# Fitting a minibinder to a TerB family protein

How can a small protein grip a surface where greasy helical side chains lie among many negative charges? Nonpolar groups favor burial, while carboxylates need water or polar partners. This is the problem posed by our target, a TerB family tellurite resistance protein from Sphingobacteriales bacterium UPWRP_1.

Target sequence: MKLIEEHHINSAIATANNLSEEEIDGFVSRFKEAQPILFVYLLAVCEDELDDEEIESLFFTGVIIWYATQLAGANVPAVTSETLEEVDAQNAELLSKLSPDDEEEEIIFDFESLVHNHAQPNLLEFALVSSFDDEALDHDSAGLFFMSLKTFIECLDKQGGANAA

Starting binder, 84 residues: MRSRRRRRFRKLLRPLLRTLKAFEKKYGRKFLRRVIRAIEEFKHASSIEIIAELRNYRSTKGGDPEEEDALIMVLIIKVVFRAA

A model of the two together, with the target as the first chain:
Amino acid sequence: MKLIEEHHINSAIATANNLSEEEIDGFVSRFKEAQPILFVYLLAVCEDELDDEEIESLFFTGVIIWYATQLAGANVPAVTSETLEEVDAQNAELLSKLSPDDEEEEIIFDFESLVHNHAQPNLLEFALVSSFDDEALDHDSAGLFFMSLKTFIECLDKQGGANAA
Amino acid sequence: MRSRRRRRFRKLLRPLLRTLKAFEKKYGRKFLRRVIRAIEEFKHASSIEIIAELRNYRSTKGGDPEEEDALIMVLIIKVVFRAA
Repeated sequence: MKLIEEHHINSAIATANNLSEEEIDGFVSRFKEAQPILFVYLLAVCEDELDDEEIESLFFTGVIIWYATQLAGANVPAVTSETLEEVDAQNAELLSKLSPDDEEEEIIFDFESLVHNHAQPNLLEFALVSSFDDEALDHDSAGLFFMSLKTFIECLDKQGGANAA
Repeated sequence: MRSRRRRRFRKLLRPLLRTLKAFEKKYGRKFLRRVIRAIEEFKHASSIEIIAELRNYRSTKGGDPEEEDALIMVLIIKVVFRAA
């Protein structure tokens, strides 16, 4: 997928914040129709680990990321089950290698290294800020929040790059 | 985002979250994989065609309740948030 720039993300945030209540239903419906597998993924991936409000925040952040890809003209096809399973497995393995007893500052530093070296650093930076600026999220919840968004972004990136090769 | 718009997002999502939570509690985390594969299998099907498949499945396949509930989830996903 082409590099998503910071101004695409800023425009997506502004659009989401200016929707009327009537427009919100249509906005969510557009995401669901474009990315039905990622839609259900965001709602269910951390169902045992995040509370409903945290899942709703995860979903909202994911919709903004998706809309930023639309504003950039990336035209990402619907993510397949195969793509999601592959990316999810890769990130589950990565997460298992991180120390479970690390302090929050060490975990944030490790995640910042992942952002810096990523093919979509602007999207991952937005995910990192969204995960760790929310003081309602505890240490473990913020890490799971971020890794779920990382999987979401990487699914879009992989599926949106299939035609570029 | 204004607090009213955040509340609208939450109201839209709450029934779906409760339904997914109920099914995942019943079948475990593997249920998400079953739903995802059903979404892909039925990506071109209309809601009417999915209803017909549910009726046919119950009469011919011996009624695997997890597969039926996954297909019910696909139907719910296809019909929610449809504009009036």

All structures and outcomes here are computed, with predicted complexes assessed at their interface and nothing measured. Each design makes substitutions in the binder and is compared with the reference, the best design so far.

## 1. I39L and V80I

Problem: How does the starting binder respond to I39L in helix 2 and V80I in helix 4?

Solution: The design ranks lower and is set aside. Leu39 touches target Pro36, Ile37 and Val40 as isoleucine does, and Ile80 keeps the backbone hydrogen bond to target Lys32. These unchanged contacts do not explain the drop.

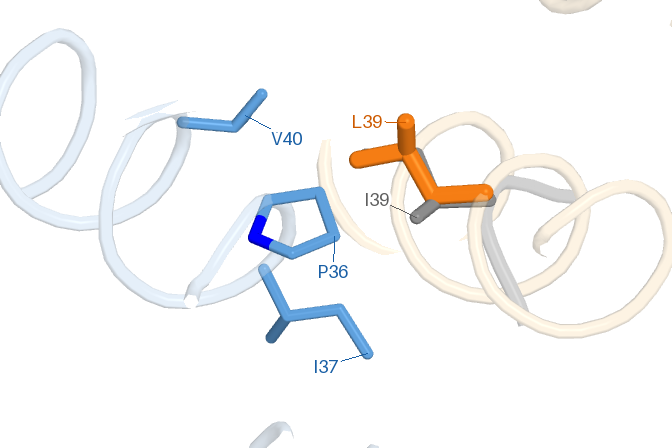
I39L beside Pro36, Ile37 and Val40, with the old side chain gray, the new one orange and target residues blue. Here and below, any dashes link polar atoms that lie close in one sampled model; a bond that most other predictions lack is treated as absent in the text.

## 2. R5L, R6S and L17T

Problem: What follows from R5L and R6S in the N-terminal loop, with L17T in helix 1?

Solution: The predicted effect is positive, and this becomes the reference. The binder shifts, and position 5 leaves target Asn17, Asn18 and Ile24 for Glu56, Phe59 and Phe60, whose aromatic rings suit leucine. Ser6 gains a hydrogen bond to target Asp25, while Thr17 only grazes the surface leucine rests on. No single substitution can take the credit.

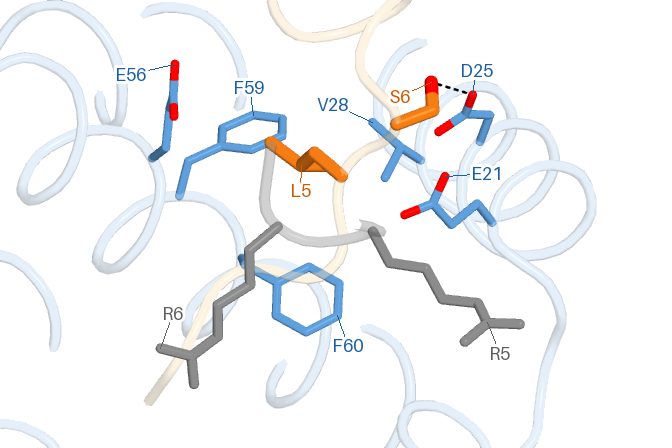
R5L and R6S near target Glu21, Asp25, Glu56, Phe59 and Phe60, with the old binder laid onto the new pose.

## 3. K21R

Problem: What does K21R do in helix 1?

Solution: The ranking is essentially level, so Lys21 stays. Arginine gives up lysine's hydrogen bonding with target Glu47 but forms a salt bridge with Asp52, apparently an even trade.

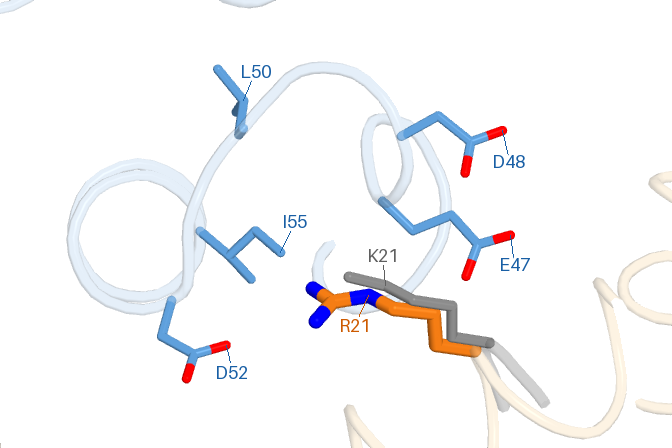
K21R near target Glu47, Asp48 and Asp52.

## 4. E40M

Problem: How does E40M in helix 2 fare?

Solution: It scores far below the reference and is dropped. Glu40 hydrogen-bonds to the side chain and backbone of target Ser81, which methionine cannot do comparably. The variant has no reliably predicted placement, so loss of this anchor is only a likely explanation.

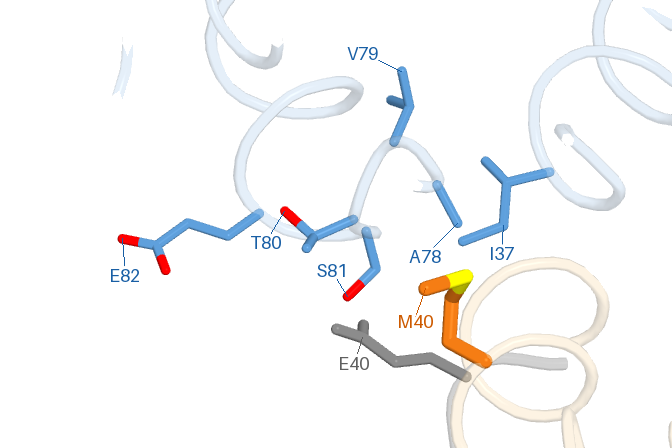
E40M near target Ile37, Thr80 and Ser81, with the variant laid onto the earlier design's pose.

## 5. R29D

Problem: What happens when R29D reverses a charge in helix 2?

Solution: The modelled interaction gets weaker, and Arg29 stays. Arginine pairs with target Asp48 and hydrogen-bonds to the Val45 backbone. Aspartate makes no lasting contact, probably because it is short and faces like charges.

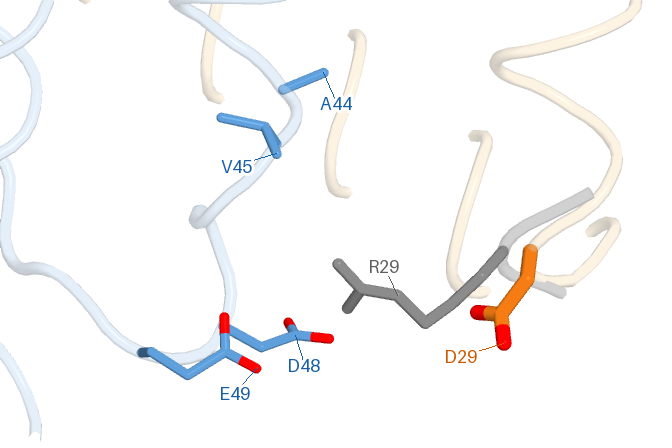
R29D beside target Val45, Asp48 and Glu49.

## 6. L13I and V80A

Problem: What comes of combining L13I in helix 1 with V80A in helix 4?

Solution: The calculation favors the pair, and both enter the reference. Ile13 keeps target Leu43 and Phe59 while exchanging Phe39 for Glu56. Ala80 preserves the backbone bond to target Lys32, and binder Arg8 and Phe9 regain contact with target Ile24. Helix 1 may sit better, though the substitutions' contributions cannot be separated.

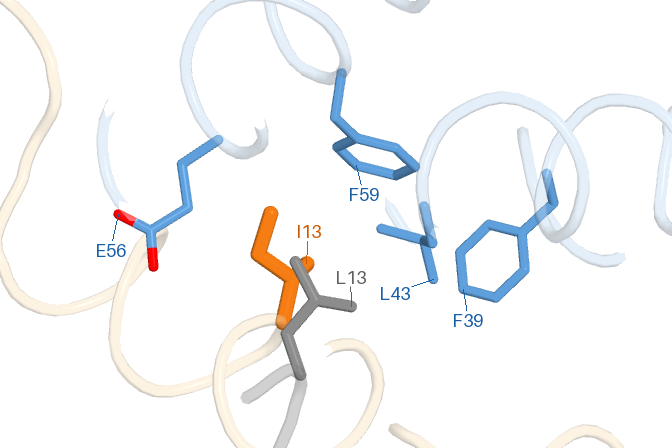
L13I among target Phe39, Leu43, Glu56 and Phe59.

## 7. R29K, V35Y and E40G

Problem: How does helix 2 respond to R29K, V35Y and E40G together?

Solution: The design ranks much lower and is discarded. Lys29 retains the salt bridge to target Asp48 but loses the bond to Val45, and Tyr35 leans more fully on target Val40. Gly40 loses the hold on target Ser81, a plausible cause given design 4, though not isolated here.

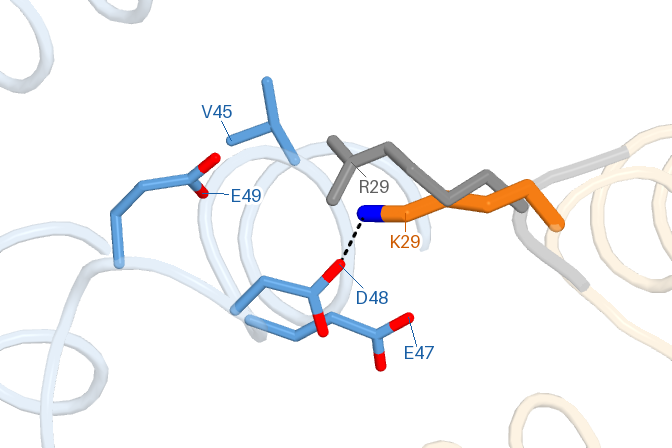
R29K near target Val45, Asp48 and Glu49.

## 8. T17L

Problem: What does T17L, restoring the original helix 1 residue, do?

Solution: The calculation is about neutral, and Thr17 remains. Leucine touches target Asp52 and Ile55 in place of Leu43. Its extra bulk seems to rearrange the packing without improving it.

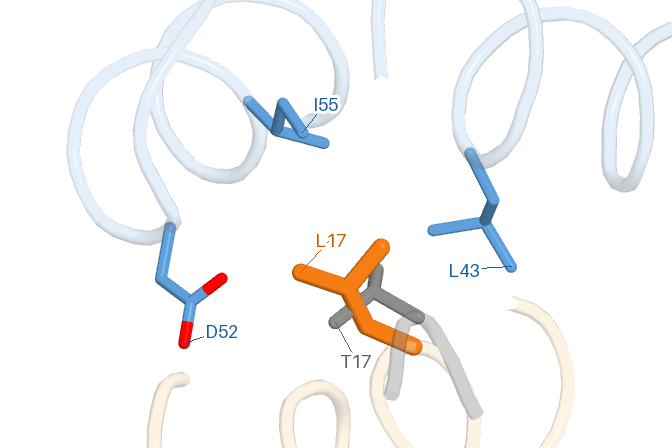
T17L near target Leu43, Asp52 and Ile55.

## 9. A80F

Problem: What is the effect of A80F in helix 4?

Solution: The predicted effect is negative, so Ala80 is kept. The backbone hydrogen bond to target Lys32 disappears, and the ring finds no stable partner. Bulk here may disturb the backbone's approach.

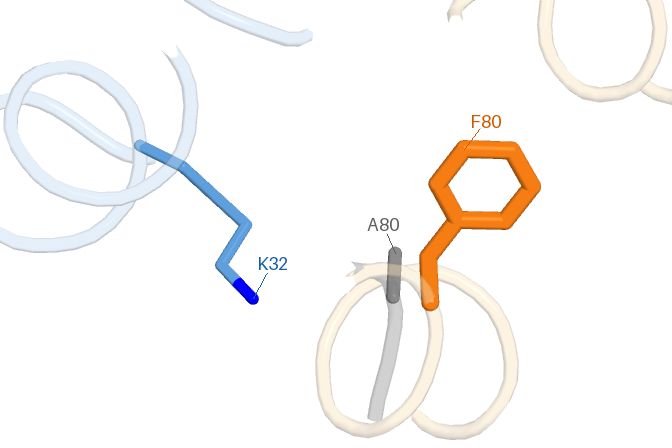
A80F beside target Lys32.

## 10. I39T

Problem: How does I39T in helix 2 compare?

Solution: It scores above the reference and replaces it. Threonine, also branched but smaller and more polar, keeps target Pro36 and Val40 while releasing Ile37. Binder Val35 and Leu20 gain contact with target Val40 and Ala44, respectively, although Ile77 loses some contacts. A smaller residue may let its neighbors settle closer.

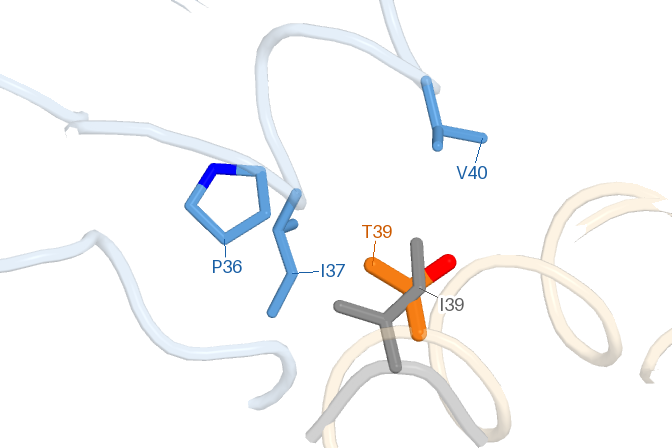
I39T beside target Pro36, Ile37 and Val40.

## 11. E40N

Problem: What does E40N change in helix 2?

Solution: The design ranks lower, and Glu40 stays. Asparagine still touches target Ile37 but loses the hydrogen bonds to Ser81. Polarity alone appears insufficient without glutamate's reach or charge.

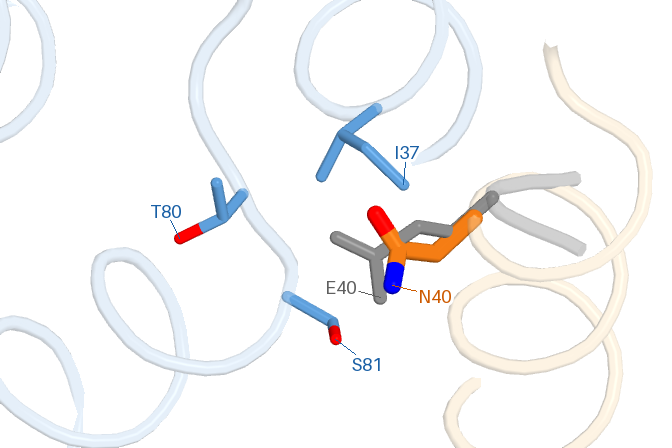
E40N near target Ile37, Thr80 and Ser81.

## 12. T17H and F81H

Problem: How do T17H in helix 1 and F81H in helix 4 fare together?

Solution: The calculation disfavors them, and neither is kept. His17 adds hydrogen bonds to target Asp52 and the Leu43 backbone. His81 hydrogen-bonds to target Lys32 but loses phenylalanine's contact with Ser29 and Phe39. The new polar bonds may not repay the lost packing, though either substitution could be responsible.

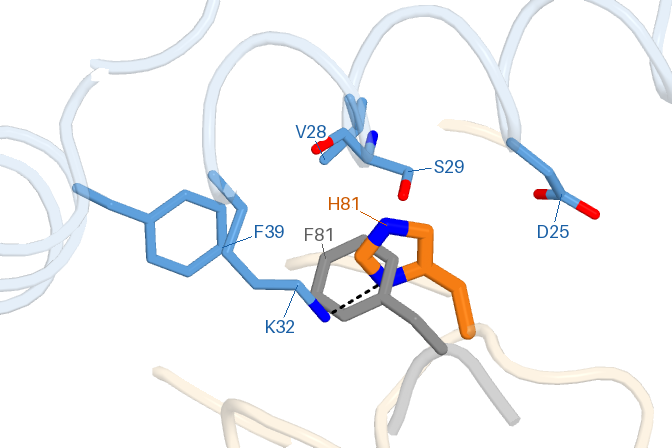
F81H among target Val28, Ser29, Lys32 and Phe39.

## 13. A83R

Problem: What does A83R do at the end of helix 4?

Solution: The design scores about even with the reference, which stands. Arginine forms a salt bridge with target Asp25, where alanine has no persistent contact. Such a pair at the rim may barely repay the water it displaces.

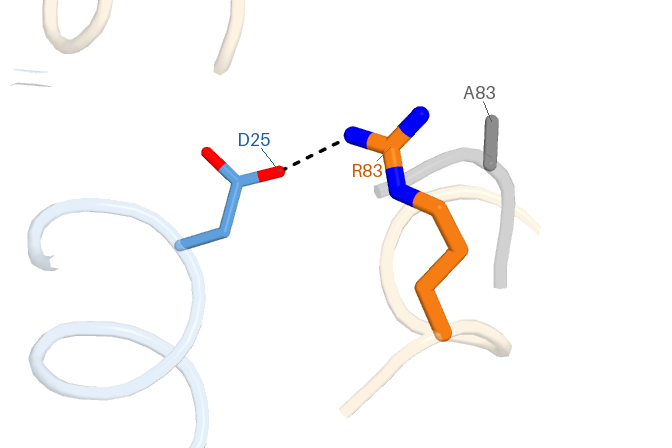
A83R near target Asp25, with the old binder laid onto the new pose.

## 14. E24F and R29M

Problem: What results from E24F in helix 1 with R29M in helix 2?

Solution: The modelled interaction gets much weaker, and the pair is rejected. Phe24 removes a like-charge encounter with target Glu47 and adds contact with Ala44. Met29 still touches target Asp48 but cannot form arginine's salt bridges to Asp48 and Glu49. That loss fits design 5, while the separate effect of Phe24 is unknown.

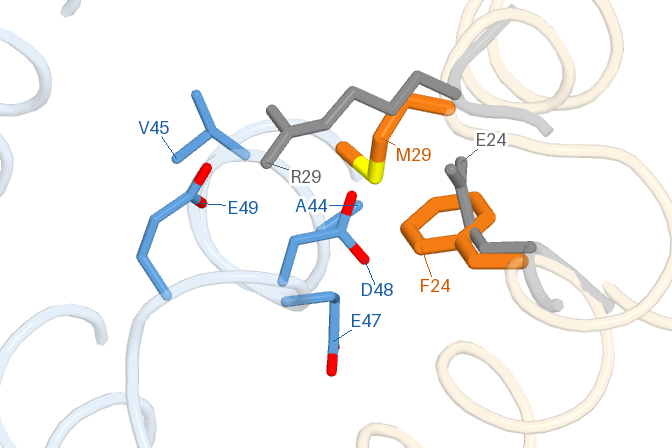
R29M and E24F near target Ala44, Glu47, Asp48 and Glu49.

## 15. L12M

Problem: How does the binder take L12M in helix 1?

Solution: The predicted effect is negative, and Leu12 remains. Methionine loses leucine's contact with target Val28, and binder Arg8 and Phe9 come away from target Ile24. Leucine's branched shape probably seats this stretch better than a flexible chain.

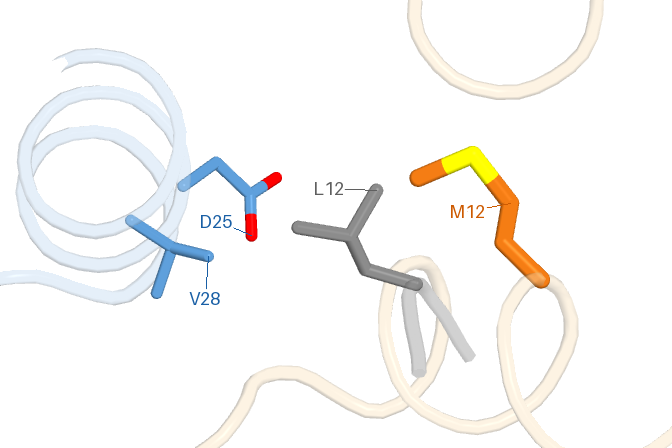
L12M near target Asp25 and Val28.

## 16. T17L, R29M and R33P

Problem: What follows from T17L in helix 1 with R29M and R33P in helix 2?

Solution: The design scores far below the reference and is dropped. Leu17 touches target Leu43 and Ile55 as threonine does, while Met29 loses hold of target Asp48 and Glu49. Position 33 has no consistent target contact either way, but proline may distort the helix. Since T17L alone is neutral in design 8, the helix 2 substitutions are the likelier causes.

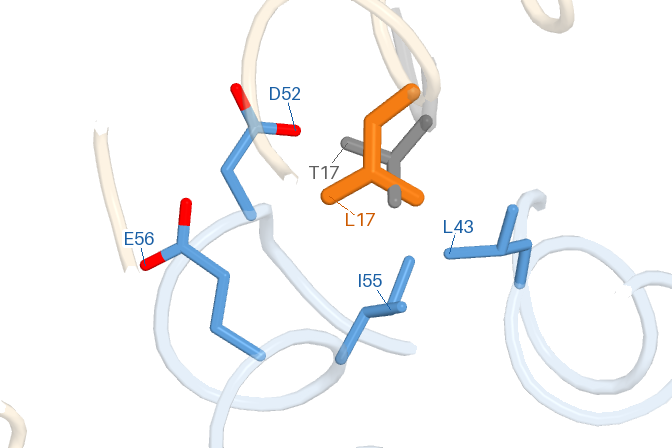
T17L near target Leu43, Asp52, Ile55 and Glu56.

## 17. R4G, R8Y and T17L

Problem: How does R4G in the N-terminal loop combine with R8Y and T17L in helix 1?

Solution: The design ranks lower, leaving the reference unchanged. Gly4 only brushes target Asn17, and Leu17 adds contact with target Glu56. Tyr8 keeps target Glu21 but loses Ile24 and arginine's salt bridge to Asp25. That loss may matter, though it is not tested alone.

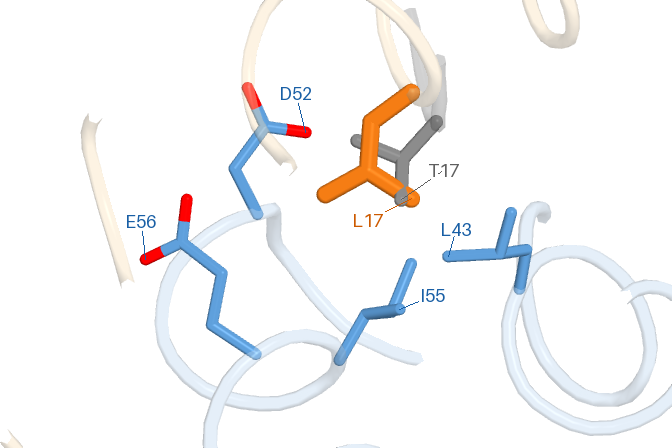
T17L beside target Leu43, Asp52, Ile55 and Glu56.

## What this target asks of a binder

The best overall is design 10, carrying R5L, R6S, L13I, L17T, I39T and V80A. It ranks far above the start, and its interface is predicted with confidence.

Final sequence: MRSRLSRRFRKLIRPLTRTLKAFEKKYGRKFLRRVIRATEEFKHASSIEIIAELRNYRSTKGGDPEEEDALIMVLIIKVAFRAA

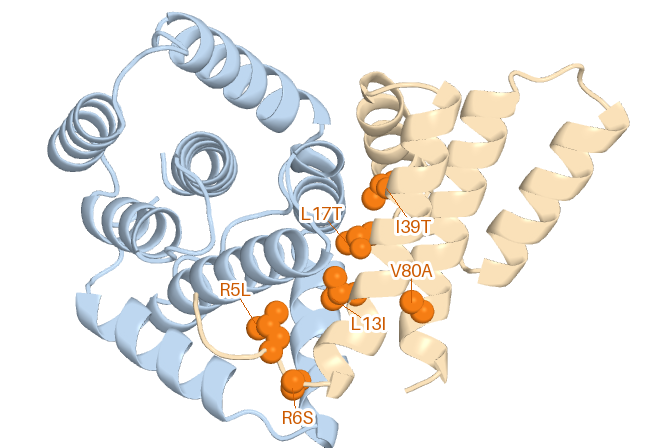
The whole final complex, with the target pale blue, the binder pale orange and side chains that differ from the start as orange spheres.

The predictions favor a nonpolar core. Binder Leu5, Phe9, Leu12, Ile13, Leu16 and Leu20 cover target Val28, Phe39, Leu43, Phe59 and Phe60, while binder Phe81 meets target Val28 and Phe39 from helix 4. In helix 2, binder Leu32 and Ile36 cover target Val40 and Ile37.

Around this core, the clearest preferences are binder Glu40, which hydrogen-bonds to target Ser81, and binder Arg29, which reaches target Asp48 and Glu49. Every design replacing either ranks lower. Binder Arg8, Arg14 and Lys21 also meet target acids, but a new salt bridge from position 83 brings no predicted gain.

The calculations favor modest side chains at binder positions 39 and 80, here threonine and alanine, while position 17 accepts threonine or leucine. They argue against methionine at 12, acid at 29, methionine or asparagine at 40, and phenylalanine at 80.